# Mutating a nanobody against RuvX

The target is the Holliday junction resolvase RuvX from Eubacterium.

Target sequence: MKIMSIDYGDVRTGIAISDIRGILASPLCVIKESYQPKLVDKIIELINENKIEKIVIGLPRNMDGSYGYRCDDCRSLGQAISEKINIDIEFEDERLTTVMAHNILSDNNVRGAKRKQTVDAVSAVMILQSYLDKNR

Starting nanobody, numbered sequentially along the chain: QVQLVESGGGLVQAGGSLRLSCAASGITSSISFMGWYRQAPGKERELVAGIITIVGRTYYADSVKGRFTISRDNAKNTVYLQMNSLKPEDTAVYYCAATLYGDPDKYYWGQGTQVTVSS

Here is the predicted structure of the unmutated complex.
């Protein structure tokens, strides 16, 4: 089962996909788009191109378990996608993933322009890999 | 051109240990995954252990948890598989595998190294 994760952001949205066995998450791309209807159209193109069967959208949660201010936006993104394509959509906790992504990249010697692109996608990979690990 | 070179395979008695290494060269973008697959005669190639390098997470197949340890030397683009408490069912050709950022369906493979565990 090929699964896509979405780390929805105001300007940049990170996309990761699983392998066909649903074991490993890999970064796919970053979509630079602030207008949700256009973002949804781009996501649907990627779903069709990569034959995705399920979507996991990250939900920003605080360390105390409360939901962050973007949770309504993430649910709205999920609703907008479901209105245009029949696909399973789940939500996954993504606490502090940006800070952790920077720490992980420093530990793995990723630098420069590739670091910026890779940081934006790492949160999506972390969301998806956490989901895959829990459901295997 | 991306090339993966394995070493460290061989013949060992059950209960013994081996250490595999895989060096990557010709890398043109960030490595997103490096790891080890194995294929025994008459069986499907299976993922044994791997590192999702951009997040630093490790994966182990259930059959090898607690016995095998994967590690990475980022400076050398090299991964190691320490295989302890080897069993006859670990006998297989072990393949190093890697993927790059942005092309997750394109796997790069080494030539494979034989591991044989005698009872």
């Amino acid at each position: 089962m090929k699964i896509m994760s979405i780390d929805y952001g105001d300007v940049r949205t990170g996309i990761a996909i699983s392998d066909i066995r649903g074991i490993l998450a890999s970064p796919l791309c970053v979509i630079k788009e602030s207008y949700q209807p256009k973002l949804v159209d781009k996501i649907i193109e990627l779903i069709n191109e990569n034959k995705i069967e399920k979507i996991v959208i990250g939900l920003p949660r605080n360390m105390d378990g409360s939901y962050g201010y973007r949770c309504d936006d993430c649910r709205s993104l999920g609703q907008a996608i479901s209105e245009k394509i029949n696909i399973d959509i789940e939500f996954e906790d993504e606490r502090l993933t940006t800070v952790m992504a920077h720490n992980i990249l420093s530990d793995n010697n990723v630098r420069g322009a590739k670091r910026k692109q890779t940081v934006d996608a790492v949160s999506a990979v972390m969301i998806l890999q956490s989901y895959l690990d829990k459901n295997r | 051109q991306v090339q993966l070179v394995e070493s460290g395979g061989g013949l060992v008695q059950a209960g013994g240990s081996l250490r595999l290494s895989c060096a990557a060269s010709g890398i043109t973008s960030s490595i997103s995954f490096m790891g080890w697959y194995r294929q025994a005669p008459g069986k499907e190639r299976e993922l044994v252990a791997g590192i999702i390098t951009i997040v630093g997470r490790t994966y182990y197949a259930d059959s090898v948890k607690g016995r095998f340890t994967i590690s990475r030397d980022n400076a050398k683009n090299t991964v190691y598989l320490q295989m302890n408490s080897l069993k006859p069912e670990d006998t297989a050709v072990y393949y190093c595998a890697a993927t790059l950022y942005g092309d997750p369906d394109k796997y790069y493979w080494g030539q494979g190294t034989q591991v044989t565990v005698s009872s």

All structures and binding outcomes here are computational estimates, and none has been measured.

## I to N at position 54, G to L at position 56

In the binder's CDR2, I54 packs against target P27, T118, V122 and V125, while G56 grazes target I104 and N108. By the model's reckoning, this mutant binds far more weakly than its parent, the starting sequence. It has no reliable pose. A polar amide may suit the greasy patch poorly, or leucine may crowd the loop.

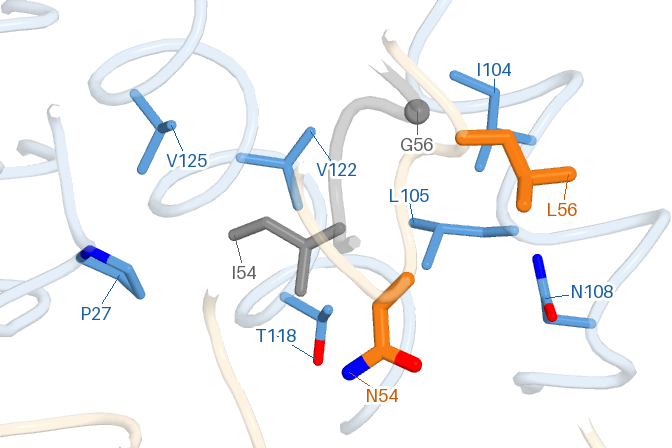
I to N at 54 and G to L at 56 near target P27, I104 and V122, with old side chains gray, new ones orange and target residues blue. These views use one predicted model apiece and draw its polar contacts as dashes; the text goes by what most predictions agree on, which may be fewer bonds.

## I to T at position 54, P to W at position 104

Binder I54 covers the patch around target V122, and P104 in CDR3 rests on target I17, S26 and L28. The pair is predicted to be highly detrimental to binding. The model cannot place the mutant confidently. Threonine offers less nonpolar surface and tryptophan needs much more room, so either could be responsible.

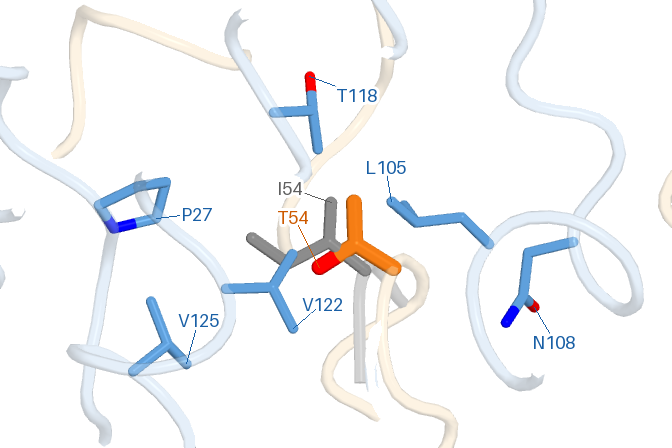
I to T at 54, laid onto the parent's pose, near target P27, V122 and V125.

## S to H at position 30, S to R at position 32

In CDR1, S30 brushes target K114 and T118, and S32 lies against target P27. Following these mutations, predicted binding is reduced. No dependable pose emerges, though two larger side chains may be hard to accommodate so near the target.

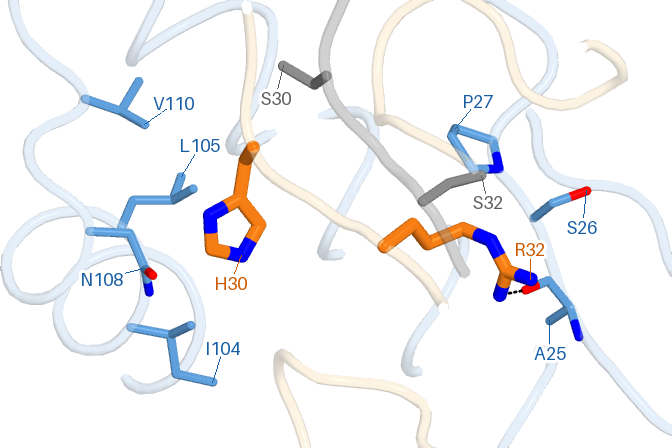
S to H at 30 and S to R at 32, with target S26, P27 and N108.

## G to W at position 102

Binder G102, in CDR3, makes a backbone-to-backbone hydrogen bond with target P27. The model rates the tryptophan mutant a far weaker binder than the parent sequence. Its placement is uncertain. Backbone pairing requires a close approach, which glycine allows and a large side chain probably obstructs.

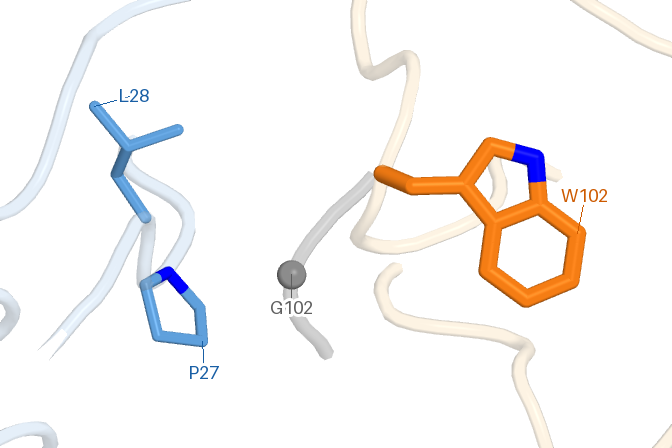
G to W at 102 beside target P27 and L28.

## V to I at position 55, R to K at position 57

In CDR2, V55 packs on the target's helical residues I104, V122, V125 and M126, while R57 only skims target S130 and D133. Together, the mutations are predicted to benefit binding, and this mutant becomes the parent sequence.

I55 now lies against target V125, M126 and Q129. K57 packs on Q129 and forms a salt bridge with D133, while framework N74 loses its hydrogen bond to the backbone of target D107. The extra nonpolar bulk and the new charge pair are both plausible contributors.

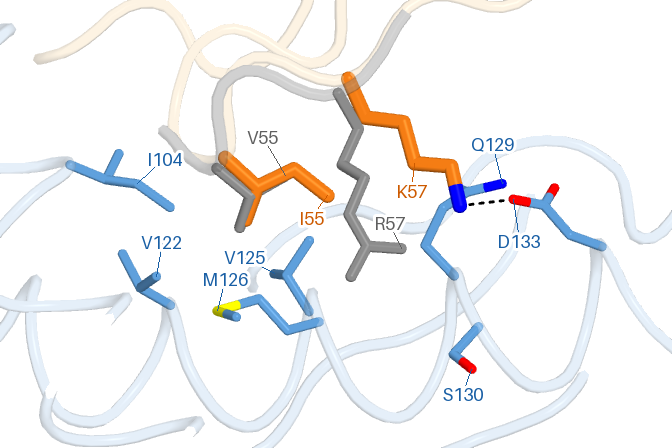
V to I at 55 and R to K at 57, with target V125, M126, Q129 and D133.

## I to F at position 54, Y to I at position 101

Binder I54 contacts target P27, V122 and V125, and Y101 in CDR3 contacts target P27 and A121. With both replaced, modelled binding is sharply reduced. The complex has no convincing arrangement. Both new residues are hydrophobic, so the difficulty may lie in shape, at either position.

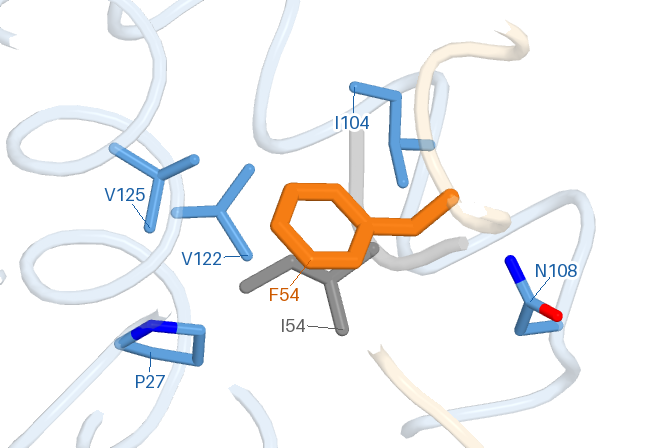
I to F at 54 among target P27, V122 and V125.

## F to Y at position 33

F33, in the binder's CDR1, packs on L24 in a target strand. By the model's reckoning, the tyrosine mutant is a stronger binder than the parent sequence, and it is carried forward.

Y33 still packs on L24, and the differences appear elsewhere. Binder Y59 leaves target I23, gains hydrogen bonds to target Q129 and D133, and packs on D133. Binder S32 and L47 lose their packing on target P27 and L24, respectively. The added hydroxyl may favor a subtly different seating with better polar contacts.

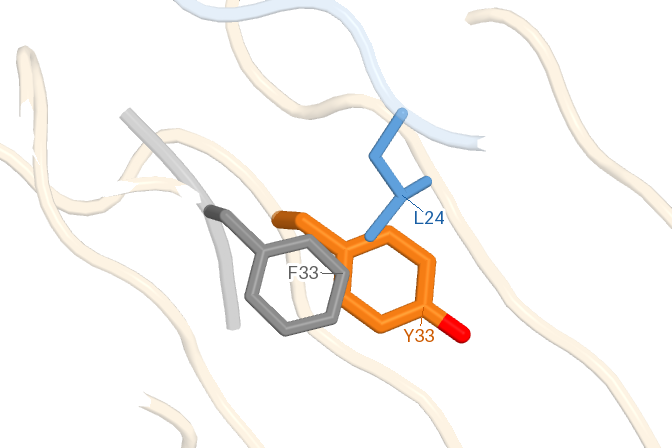
F to Y at 33 beside target L24.

## I to V at position 55, Y to F at position 107

Binder I55 touches target I104, V125, M126 and Q129, whereas Y107 in CDR3 hardly reaches target D19 and L24. These mutations are predicted to be detrimental to binding. F107 packs on L24, but V55 keeps only V125 and M126. Reduced coverage of the helices is a likely cost, although losing the hydroxyl at 107 could also matter.

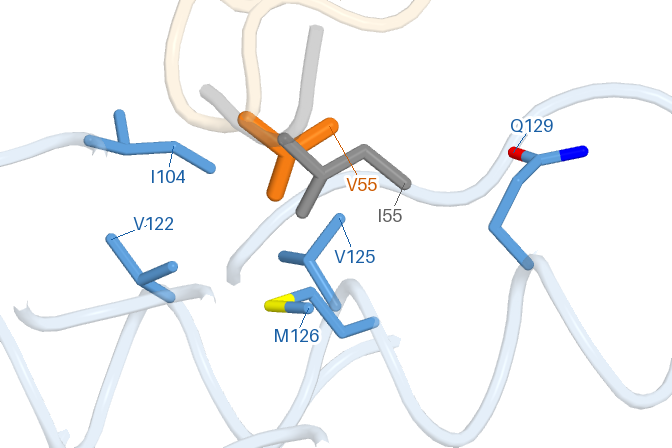
I to V at 55, with target I104, V125, M126 and Q129.

## I to T at position 55, K to R at position 57

Binder I55 sits on the target helices, and K57 pairs with target D133. Following the two mutations, predicted binding falls steeply. No trustworthy pose is found. The starting design docks with arginine at 57, so suspicion falls more on threonine, which would bring a hydroxyl to a largely nonpolar surface.

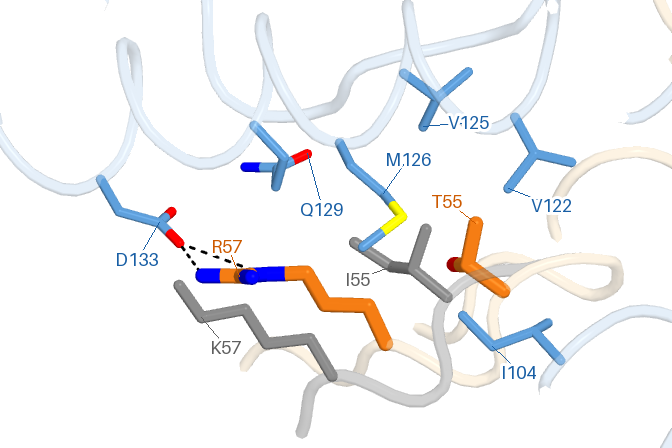
I to T at 55 and K to R at 57 near target V125, M126 and D133.

## Y to T at position 101, D to I at position 105

In CDR3, Y101 packs on target P27 and T118. D105 forms a salt bridge with target K2, hydrogen-bonds to the backbone of target I20, and packs on I20 and the like-charged D19. The model makes this mutant a much weaker binder than the parent sequence. Its pose is unresolved. Isoleucine can replace neither of aspartate's polar interactions, which may explain the loss, though position 101 changes too.

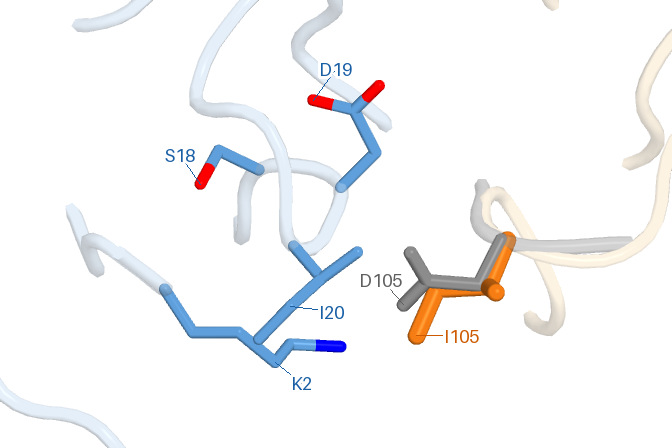
D to I at 105, laid onto the parent's pose, near target K2, D19 and I20.

## S to A at position 32, I to L at position 54

Binder S32 lightly touches target S26 and P27, and I54 packs on target P27 and V125. The combination is predicted to harm binding. A32 keeps the same faint contacts, and L54 reaches V122 as well as P27 and V125, so the contacts do not explain the decline.

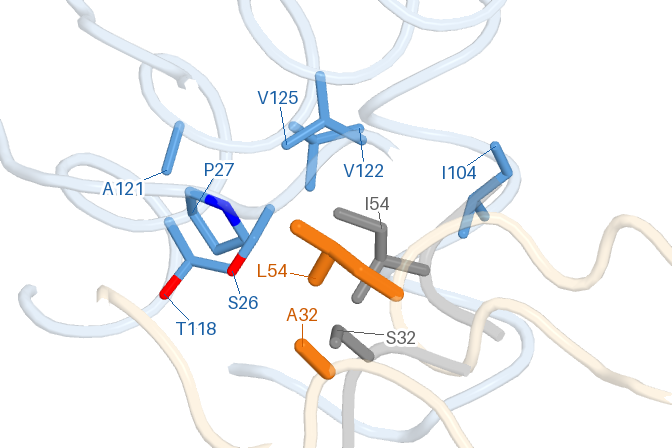
S to A at 32 and I to L at 54, with target S26, P27, V122 and V125.

## G to N at position 102

The backbone of binder G102 now hydrogen-bonds to both S26 and P27 of the target. With asparagine here, computed binding is greatly reduced. N102 has no stable target contact, and binder P104 loses its packing on target I17, S18 and D19. As with tryptophan, a side chain seems to prevent the loop from lying along the strand, whether through bulk or by restricting backbone angles.

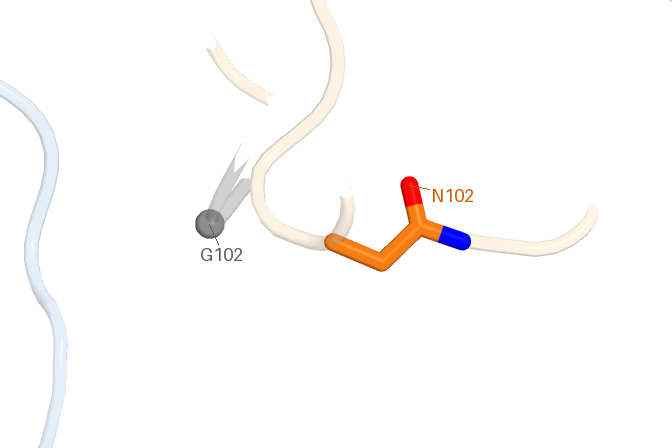
G to N at 102, with the old binder laid onto the new pose and no target residue near enough to draw.

## T to I at position 53, Y to P at position 101

In CDR2, T53 has a backbone hydrogen bond with target N108, while Y101 in CDR3 packs on target P27 and T118. By the model's reckoning, this mutant binds more strongly, and it becomes the parent sequence.

I53 makes no lasting target contact and P101 keeps only P27, so the contacts do not account for the gain. Proline might hold CDR3 in a suitable shape next to G102, but its effect cannot be separated from that of I53.

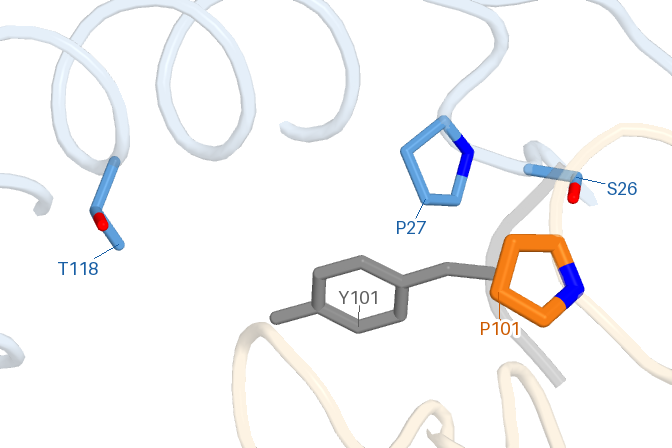
Y to P at 101 near target S26, P27 and T118.

## S to R at position 32, P to L at position 104

Binder S32 grazes target S26 and P27, and P104 nestles against target I17, S18, D19 and S26. These mutations are predicted to be severely detrimental. The model finds no reliable docking, as in the earlier mutant carrying R32. Arginine may be too large here, or leucine may lack proline's compact, rigid fit.

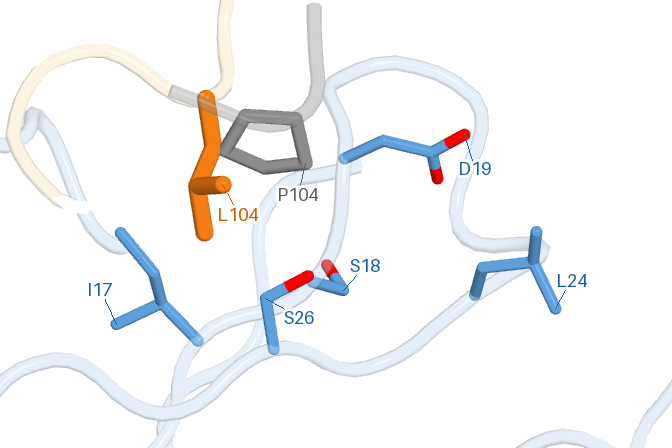
P to L at 104 among target I17, S18, D19 and S26.

## Y to F at position 33

Binder Y33 packs on target L24, and this mutation restores the starting residue. Following it, predicted binding is reduced. F33 still packs on L24, so that contact does not explain the difference. The swap has now been isolated in both directions, and both comparisons favor the hydroxyl.

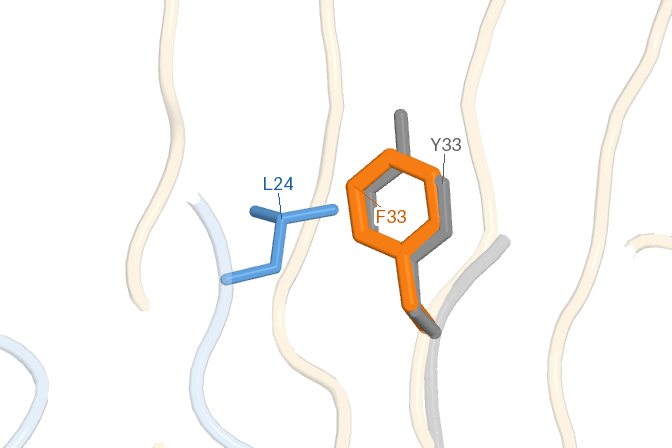
Y to F at 33 beside target L24.

## K to N at position 106

K106, in CDR3, has no persistent contact with the target. The model rates the mutant about as good a binder as the parent sequence, which is retained. N106 also stays clear of the target, probably explaining the tolerance. Binder N74 gains a hydrogen bond to target N108, without evident benefit.

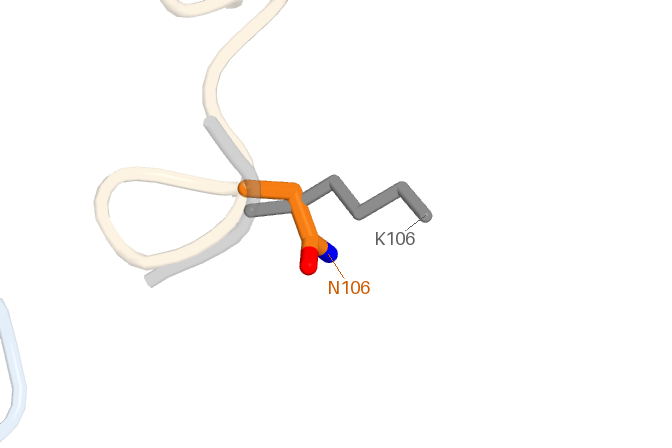
K to N at 106, with no target residue near enough to draw.

## Y to F at position 33, I to L at position 54

Binder Y33 rests on target L24, and I54 on target P27, V122 and V125. The pair is predicted to be detrimental to binding. F33 keeps L24, and L54 adds target A121 to its contacts. Phenylalanine at 33 is unfavorable alone and could account for the decline; leucine's wider reach does not rescue it.

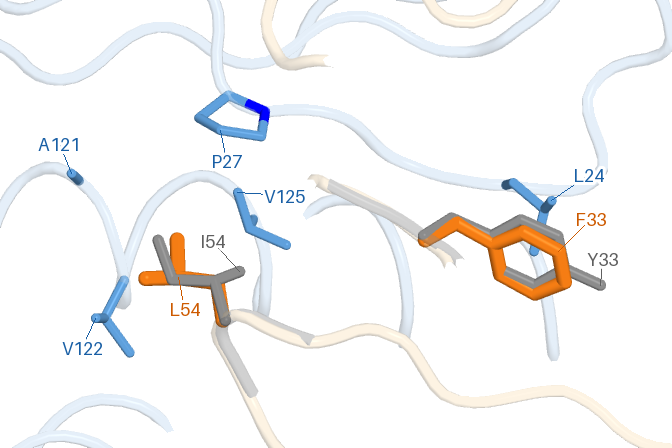
Y to F at 33 and I to L at 54, with target L24, P27, A121 and V125.

## Y to N at position 33, P to A at position 104

Binder Y33 covers target L24, while P104 packs on target I17, S18, D19 and S26. Following these mutations, modelled binding is greatly reduced.

N33 trades its packing for a hydrogen bond to the backbone of target A25, and A104 keeps only I17. Binder Y59 loses its hydrogen bonds to target Q129 and D133 and moves against target I23, while binder L47 picks up I23 and L24. Removing two rings apparently lets the nanobody slip into a poorer position.

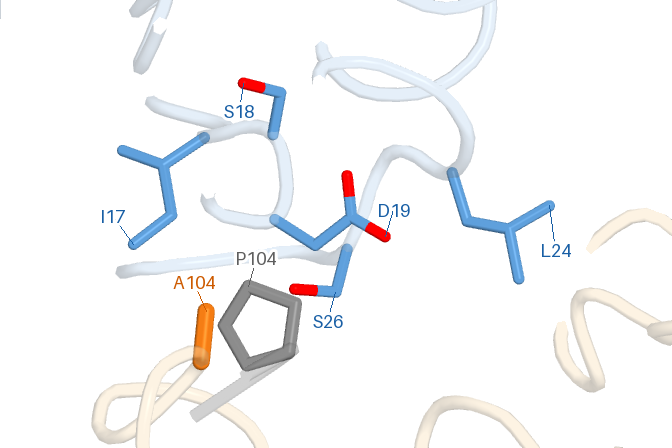
P to A at 104 near target I17, S18, D19 and S26.

## The resulting design

The best design overall carries F to Y at position 33, T to I at 53, V to I at 55, R to K at 57 and Y to P at 101. It is predicted to bind far better than the start, with moderate confidence in the modelled interface.

Final sequence: QVQLVESGGGLVQAGGSLRLSCAASGITSSISYMGWYRQAPGKERELVAGIIIIIGKTYYADSVKGRFTISRDNAKNTVYLQMNSLKPEDTAVYYCAATLPGDPDKYYWGQGTQVTVSS

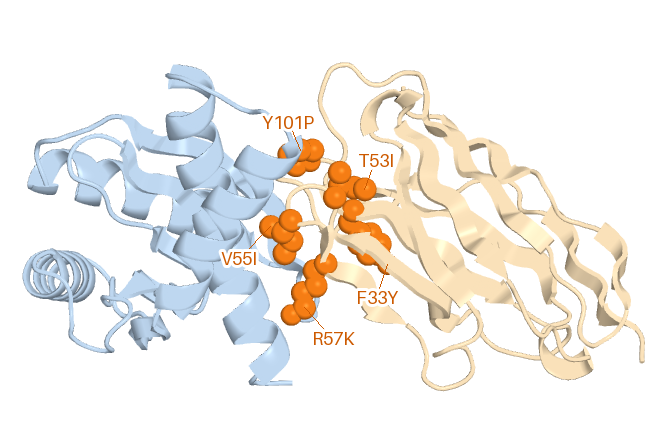
The whole final complex, with the target pale blue, the binder pale orange and side chains that differ from the start as orange spheres.

## What this target wants from a binder

On the target helices, the predictions favor aliphatic side chains flanked by polar partners. Binder I54 and I55 cover target V122, V125 and M126, and I52 bridges target L24 and Q129. Binder K57 pairs with target D133, while Y59 hydrogen-bonds to Q129 and D133. At binder position 33, over target L24, tyrosine is preferred to phenylalanine.

Along the target strands, they favor a compact CDR3: P101 against target P27, G102 for backbone bonding with target S26 and P27, and P104 against target I17 to D19. Binder D105 supplies a negative charge for target K2, whereas position 106 tolerates asparagine.

The clearest things to avoid are a side chain at binder position 102 and loss of the hydroxyl at 33. The predictions also discourage arginine at 32, polar residues at 55, and replacing I54, P104 or D105, though that evidence comes only from paired mutations.